Engineer: The target is SecB, a protein-export chaperone from Lactiplantibacillus plantarum.

Target sequence: MEHTNGPVIKFQGYRIKKIKYNLYTPDDFNTKISDEGTEKLSFSISLSDDHKVGQVEMKTGFSNESNFQIGEVSVIGQFNINPSVTEREQIKMYLSQNGAAMLYPYVRVITSMITALDKGNVSILKTVNFTEFSE

Starting binder: NQGIPSPEEQLKIQKKYGPNSPYLKKFIKHYKKAKKYSKKIDKAHKDFLEGKLSFEEFMRKLKPLVDAFGYHGLFLVLYYIKWLKEQQ

In silico complex, binder last:
Amino acid sequence: MEHTNGPVIKFQGYRIKKIKYNLYTPDDFNTKISDEGTEKLSFSISLSDDHKVGQVEMKTGFSNESNFQIGEVSVIGQFNINPSVTEREQIKMYLSQNGAAMLYPYVRVITSMITALDKGNVSILKTVNFTEFSE
Amino acid sequence: NQGIPSPEEQLKIQKKYGPNSPYLKKFIKHYKKAKKYSKKIDKAHKDFLEGKLSFEEFMRKLKPLVDAFGYHGLFLVLYYIKWLKEQQ
């Protein structure tokens, strides 16, 4: 019996928290990109007091330079925590690595759908290795 | 960089410094499976972008692939940590 206690976290689903998608004039777009650059992928972790439920909130920016558009999405993934795992820092490690990796494919789909609605160009978020975000 | 090393790198270390470990073997098994499902996720996304799948079809395919990817990803981390503790 290889896995008597089962996985540390189990993905339950996601909810979209925010979508922003703005069209700019070429001048305004160039100013925003020049001043701020491309928004980075980021995420944060939360864990309920009883350690039964965890969340990953993932935020990412994206741009479509051909159409002078800049967007941002924020998505929350919910995870159930295996009751046999009680170490808070270990649970947070699994959420930040494995939870984020499970949520990201959905964030990519959402971004692709938003840009595809504009006829013409689709922006595709880069592949991310979430084991490299741990410090 | 604190990423998990590839199975090939771990096998070199095991061969040079230590005995065969059942934890290393389980890590390699789950790592290979997680990589397989990651590729299937990428293919499903490509099929959606190319119009071969509707949005609904893609979402139905995505869930079991992400579940399998997550399962193997969680256990590769577990067995990697167990292997590291065994090296102490």

Where is the site?

Analyst: The binder's second and third helices cover a helical stretch of SecB, from Met93 to Met113, and reach its N-terminal segment. All structures and outcomes here are computed predictions, so real binding may differ.

Engineer: What do the binder substitutions I4M, L74D and I81L do?

Analyst: The modelled interaction gets much stronger, making this design the current lead. Leu74, in the third helix, lies against the target's Ile9, Tyr94 and Asn98. Asp74 instead hydrogen-bonds to SecB's His3 and the backbone of Val8 and Ile9, whose amides plausibly suit a carboxylate. Met4 and Leu81 sit more snugly against target Thr131 and Met93, respectively, so credit cannot be assigned.

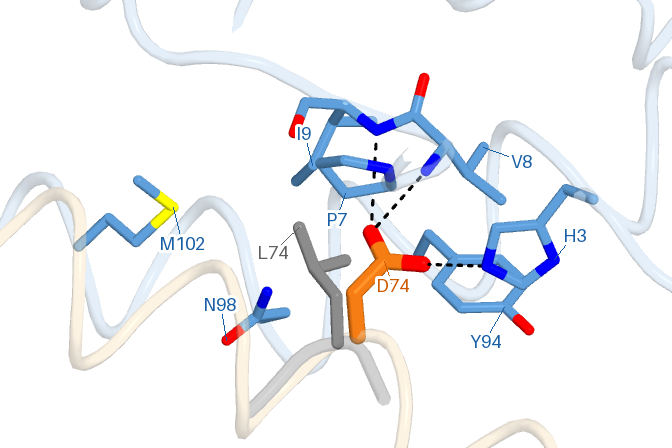
L74D near target His3, Val8, Ile9 and Tyr94, with the old side chain gray, the new orange and target residues blue. Only one of the repeated predictions is pictured each time, with dashes for its possible hydrogen bonds; the description keeps to bonds found in a majority of the models.

Engineer: What about D42S, D74W and L81I?

Analyst: They rank far worse, with no reliable pose. Ser42 cannot keep aspartate's salt bridge to target Arg108, and bulky Trp74 lacks the carboxylate that meets SecB's backbone. Either could matter, as could restoring Ile81.

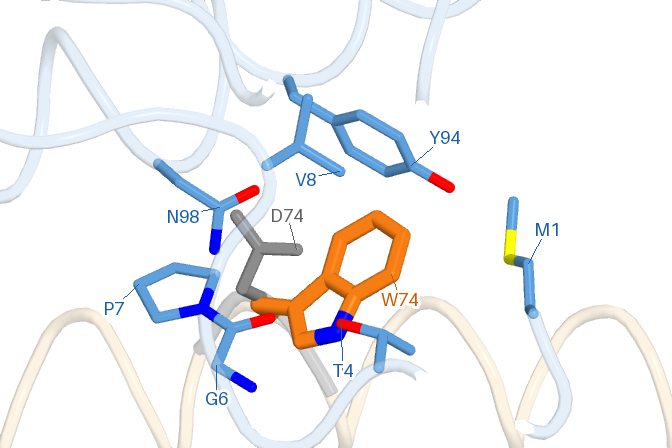
D74W beside target Pro7, Val8, Tyr94 and Asn98.

Engineer: And I41M, F48R and L49K, in the second helix?

Analyst: That design scores below the current lead. Met41 keeps target Pro105 and Lys49 keeps Ile124, but Arg48 abandons phenylalanine's contacts with SecB's Val109 and Met113. Charge probably suits that nonpolar patch poorly. Binder His45 also loses its hydrogen bond to target Ser112.

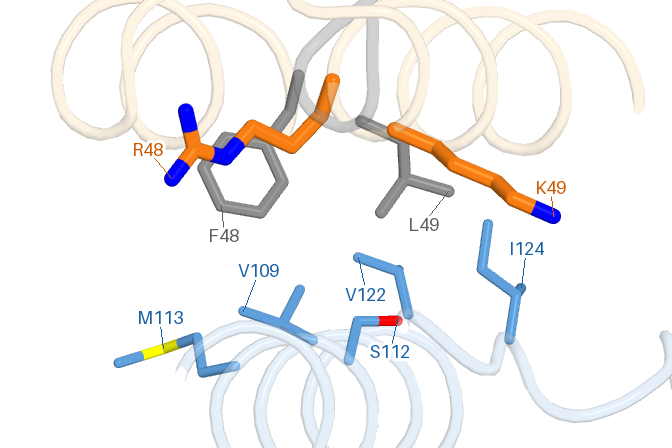
L49K and F48R near target Val109, Met113, Val122 and Ile124.

Engineer: How do D74I and Y79R fare?

Analyst: They are predicted to impair binding severely, leaving the placement uncertain. Isoleucine cannot make Asp74's hydrogen bonds, and the other substitution removes a tyrosine bonded to target Glu2. Asp74 may be important, though neither substitution is isolated.

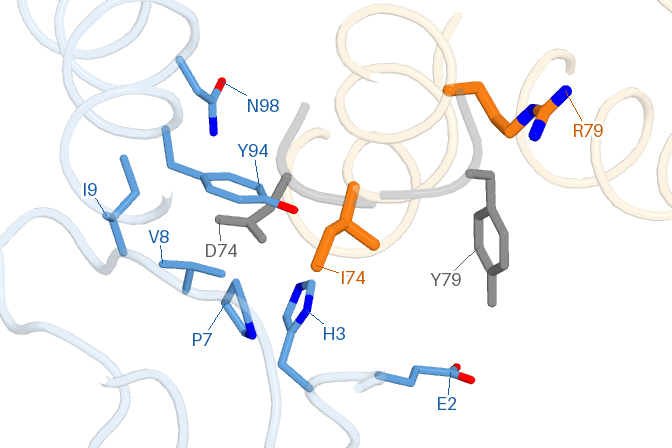
D74I and Y79R laid onto the earlier pose, near target Glu2, His3, Val8 and Ile9.

Engineer: What does G70A do alone?

Analyst: It is predicted to destabilize the complex greatly, and no dependable pose emerges. The backbone of binder Gly70 hydrogen-bonds to target Asn98, a close approach that even a methyl group may disturb.

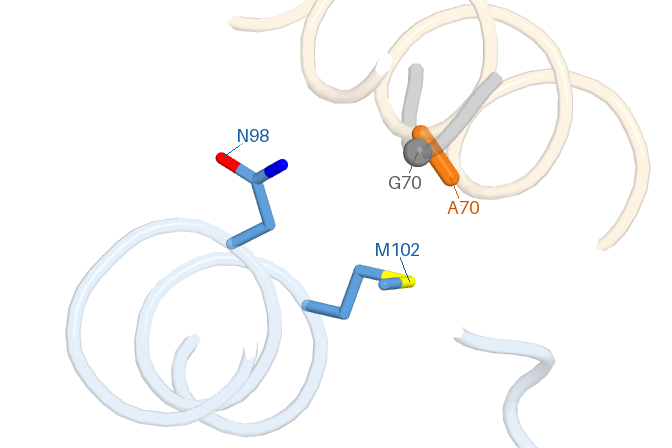
G70A beside target Asn98 and Met102.

Engineer: And H45F with V66I?

Analyst: They rank about level with the current lead, which stays. Phe45 gives up histidine's hydrogen bond to target Ser112 but adds packing on Pro105, Val109 and Ile124. Ile66 keeps valine's partners on SecB: Met102, Pro105 and Tyr106. Nearby binder residues lose some packing, perhaps cancelling any gain.

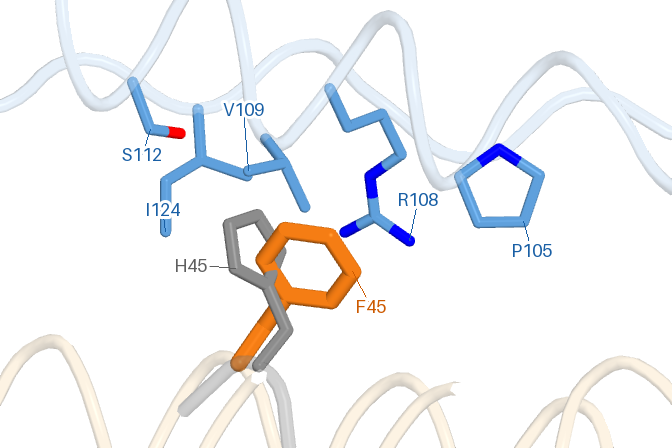
H45F among target Pro105, Arg108, Val109, Ser112 and Ile124.

Engineer: What comes of F58A and V66L?

Analyst: The design scores far below the current lead and has no trustworthy pose. Alanine removes the ring covering target Val109, possibly leaving a cavity. Leucine may also fit position 66 less well than beta-branched valine or isoleucine, but the effects are inseparable.

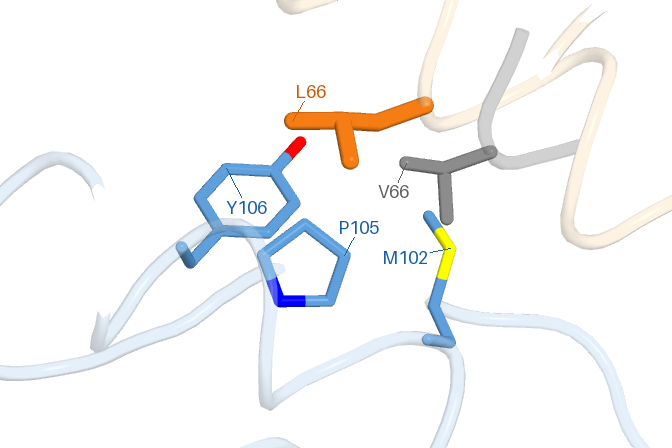
V66L near target Met102, Pro105 and Tyr106.

Engineer: And F48Y?

Analyst: The modelled interaction gets weaker. Phe48 rests on the target's Val109 and Met113, whereas tyrosine only grazes Ser112 and Met113. Together with the arginine result, this suggests the patch prefers a wholly nonpolar side chain.

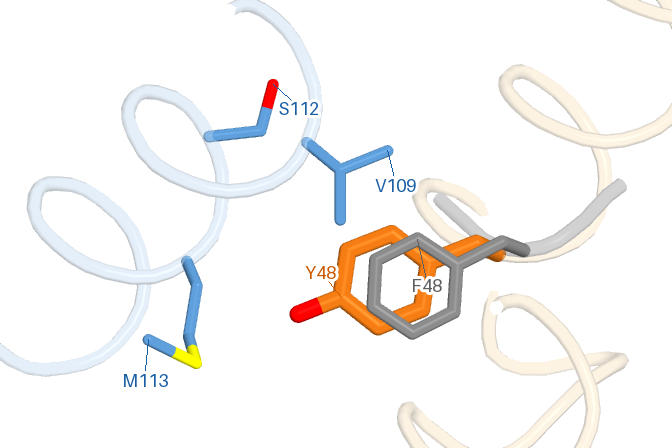
F48Y near target Val109, Ser112 and Met113.

Engineer: What about Q2S and L78M?

Analyst: This design ranks better and becomes the current lead. In the binder's opening loop, Gln2 has no lasting partner, while Ser2 brushes target Met93, Gln97 and Phe130. Met78 retains leucine's contact with target His3 but drops Glu2. These light contacts do not really explain the gain.

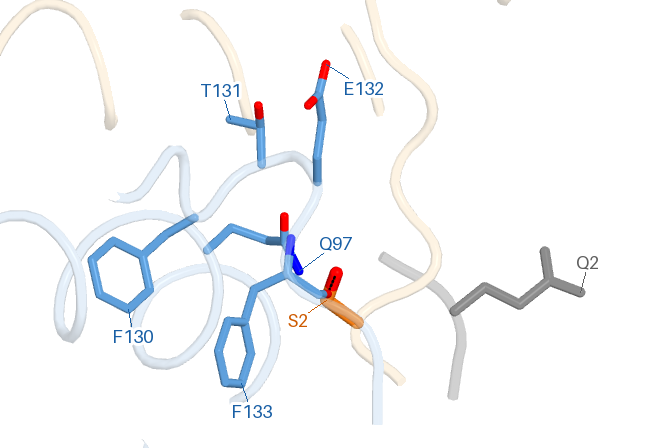
Q2S near target Gln97 and Phe130, with the old binder laid onto the new pose.

Engineer: And V77T?

Analyst: It is predicted to improve binding, so it is carried forward. Threonine resembles valine in shape and still lies against target Tyr94, but adds hydrogen bonds to Gln97 and Asn98. Its hydroxyl probably suits those amides better than a methyl does. Binder Gln10 also gains a hydrogen bond to Gln97.

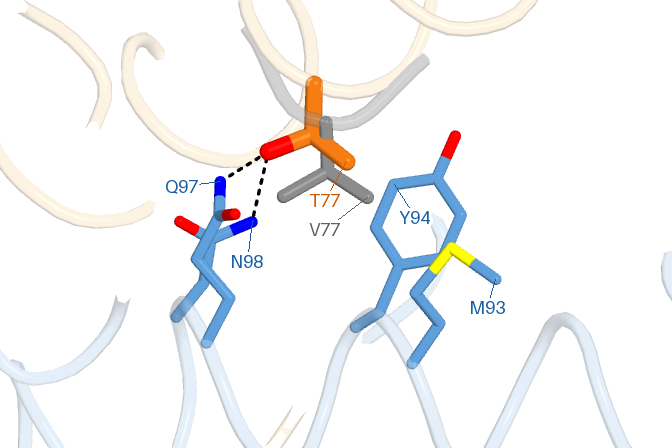
V77T beside target Tyr94, Gln97 and Asn98.

Engineer: How do N1H, G70R and Y71V compare?

Analyst: They rank much worse. Arg70 reaches the target's Pro7, Lys10 and Met102, but binder Val71 and Phe75 both lose hold of that proline. His1 drops a faint contact with target Phe43. As with alanine, a side chain at 70 may disturb the fit, though losing Tyr71's ring could also be responsible.

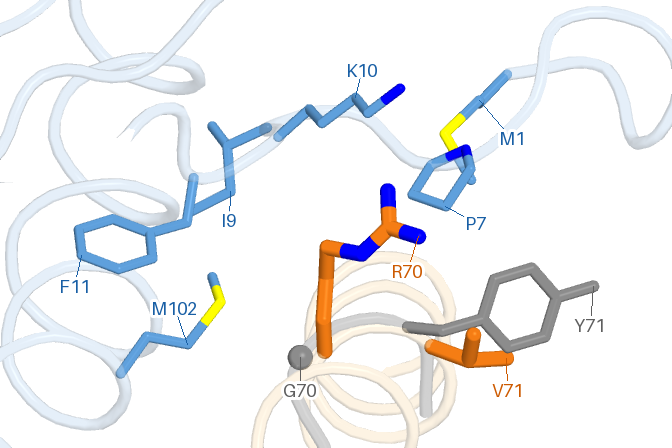
G70R and Y71V near target Pro7, Lys10 and Met102.

Engineer: And N1Q, F55M and F75Q?

Analyst: The modelled interaction weakens sharply. Gln1 finds no partner and Met55 still meets target Met113, but Gln75 loses phenylalanine's packing on SecB's His3, Gly6 and Pro7. Binder Tyr71 and Asp74 lose contacts nearby too, suggesting that the ring helps hold this segment.

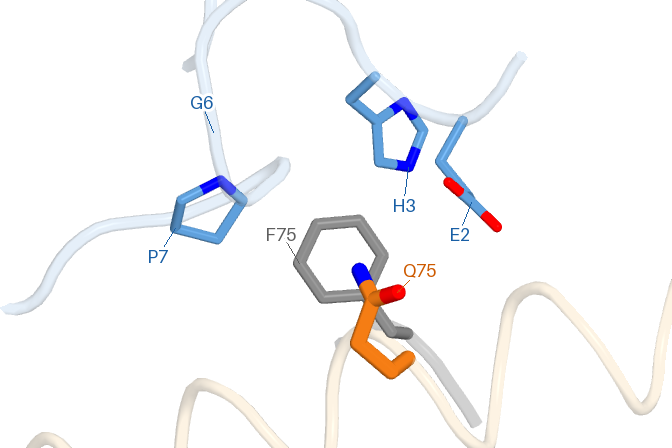
F75Q near target His3, Gly6 and Pro7.

Engineer: What happens with P7R and F75L?

Analyst: They score below the current lead. In the binder's first helix, Arg7 hydrogen-bonds to target Asn98, where proline has no steady contact. However, Leu75 only skims target His3, apparently a poor stand-in for the ring, and binder Thr77 loses its bonds to SecB's Gln97 and Asn98.

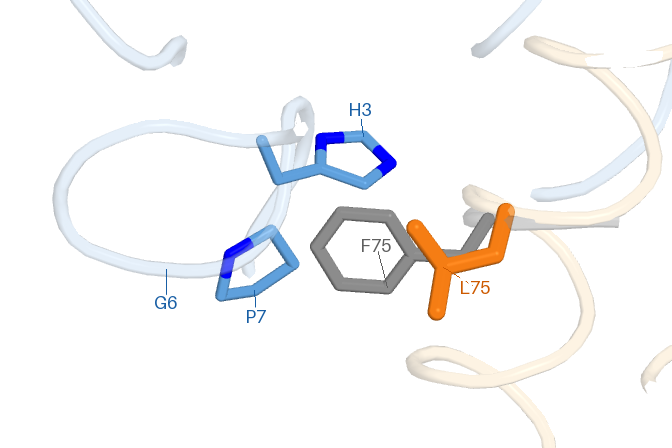
F75L beside target His3, Gly6 and Pro7.

Engineer: And E9Y, Q10D and F55L?

Analyst: The prediction is that they destabilize the complex. Binder position 9 stays unengaged, and Leu55 keeps target Met113. Asp10, shorter than glutamine, loses the hydrogen bond to target Gln97, as does binder Thr77. Disturbing that polar cluster is a plausible cause.

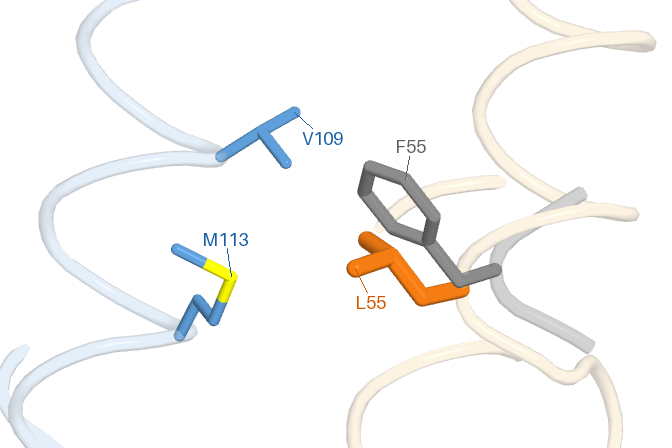
F55L near target Val109 and Met113.

Engineer: What about M4F, F75L and L81S?

Analyst: That design ranks far worse. Phe4 leaves methionine's partners, now target Met93 and Gln97, for Thr131. Leu75 again scarcely reaches SecB's His3, and small, polar Ser81 loses leucine's packing on its Met93 and Tyr94. Binder Gln10 and Thr77 also lose their hydrogen bonds, so the damage is probably shared.

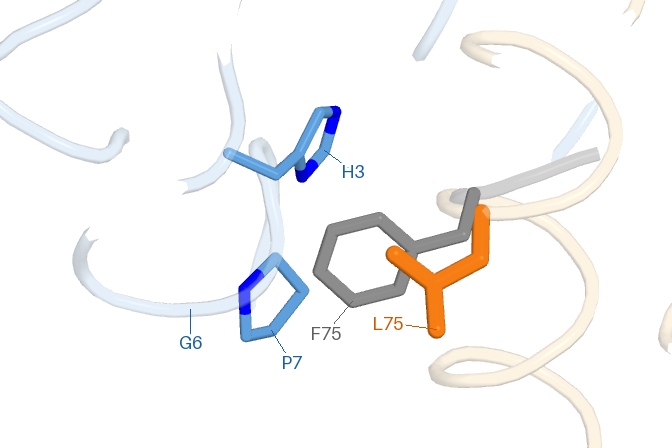
F75L near target His3, Gly6 and Pro7.

Engineer: And K26Y with M78Y?

Analyst: Predicted binding is essentially unchanged, and neither is kept. Tyr26 reaches target Met1, where lysine has no stable contact. Tyr78 keeps target His3 and adds a backbone hydrogen bond with Tyr94. Extra contacts evidently need not help.

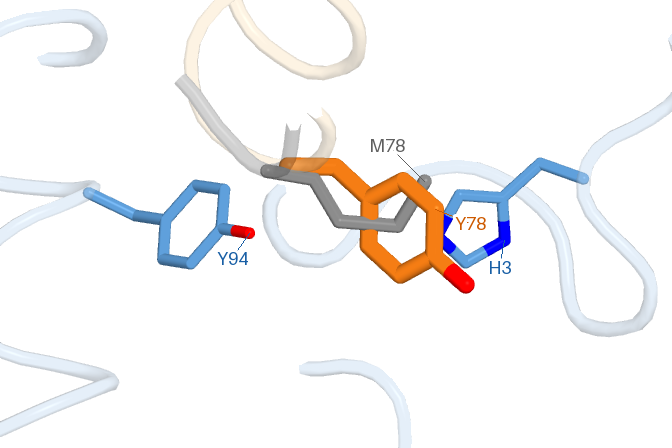
M78Y beside target His3 and Tyr94.

Engineer: Which design is best overall?

Analyst: The one carrying Q2S, I4M, L74D, V77T, L78M and I81L. It ranks far better than the start, and its interface is confidently predicted.

Final binder: NSGMPSPEEQLKIQKKYGPNSPYLKKFIKHYKKAKKYSKKIDKAHKDFLEGKLSFEEFMRKLKPLVDAFGYHGDFLTMYYLKWLKEQQ

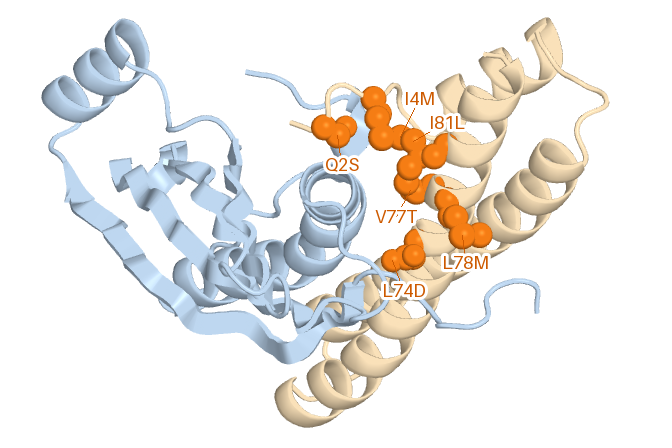
The final complex, with the target pale blue, the binder pale orange and side chains differing from the start as orange spheres.

Engineer: So what does this target want from a binder?

Analyst: The predictions favor nonpolar cover over the target's helical face from Met102 to Met113, supplied by binder Phe48, Phe55, Phe58, Leu62, Val66 and Phe69, with Asp42 pairing with SecB's Arg108. They also favor well-placed polar groups: binder Asp74 against the backbone of target Val8 and Ile9, and Thr77 and Gln10 at the target's Gln97 and Asn98 patch. Aromatic Tyr71 and Phe75 cover SecB's Pro7, while Met4 and Leu81 cover its Met93. Binder positions 45 and 78 appear more tolerant.

The clearest things to avoid, each seen in isolation, are alanine for Gly70, tyrosine for Phe48 and valine in place of Thr77. Combined substitutions also argue against charge at 48, hydrophobic residues at 74, and losing the ring at 58 or 75.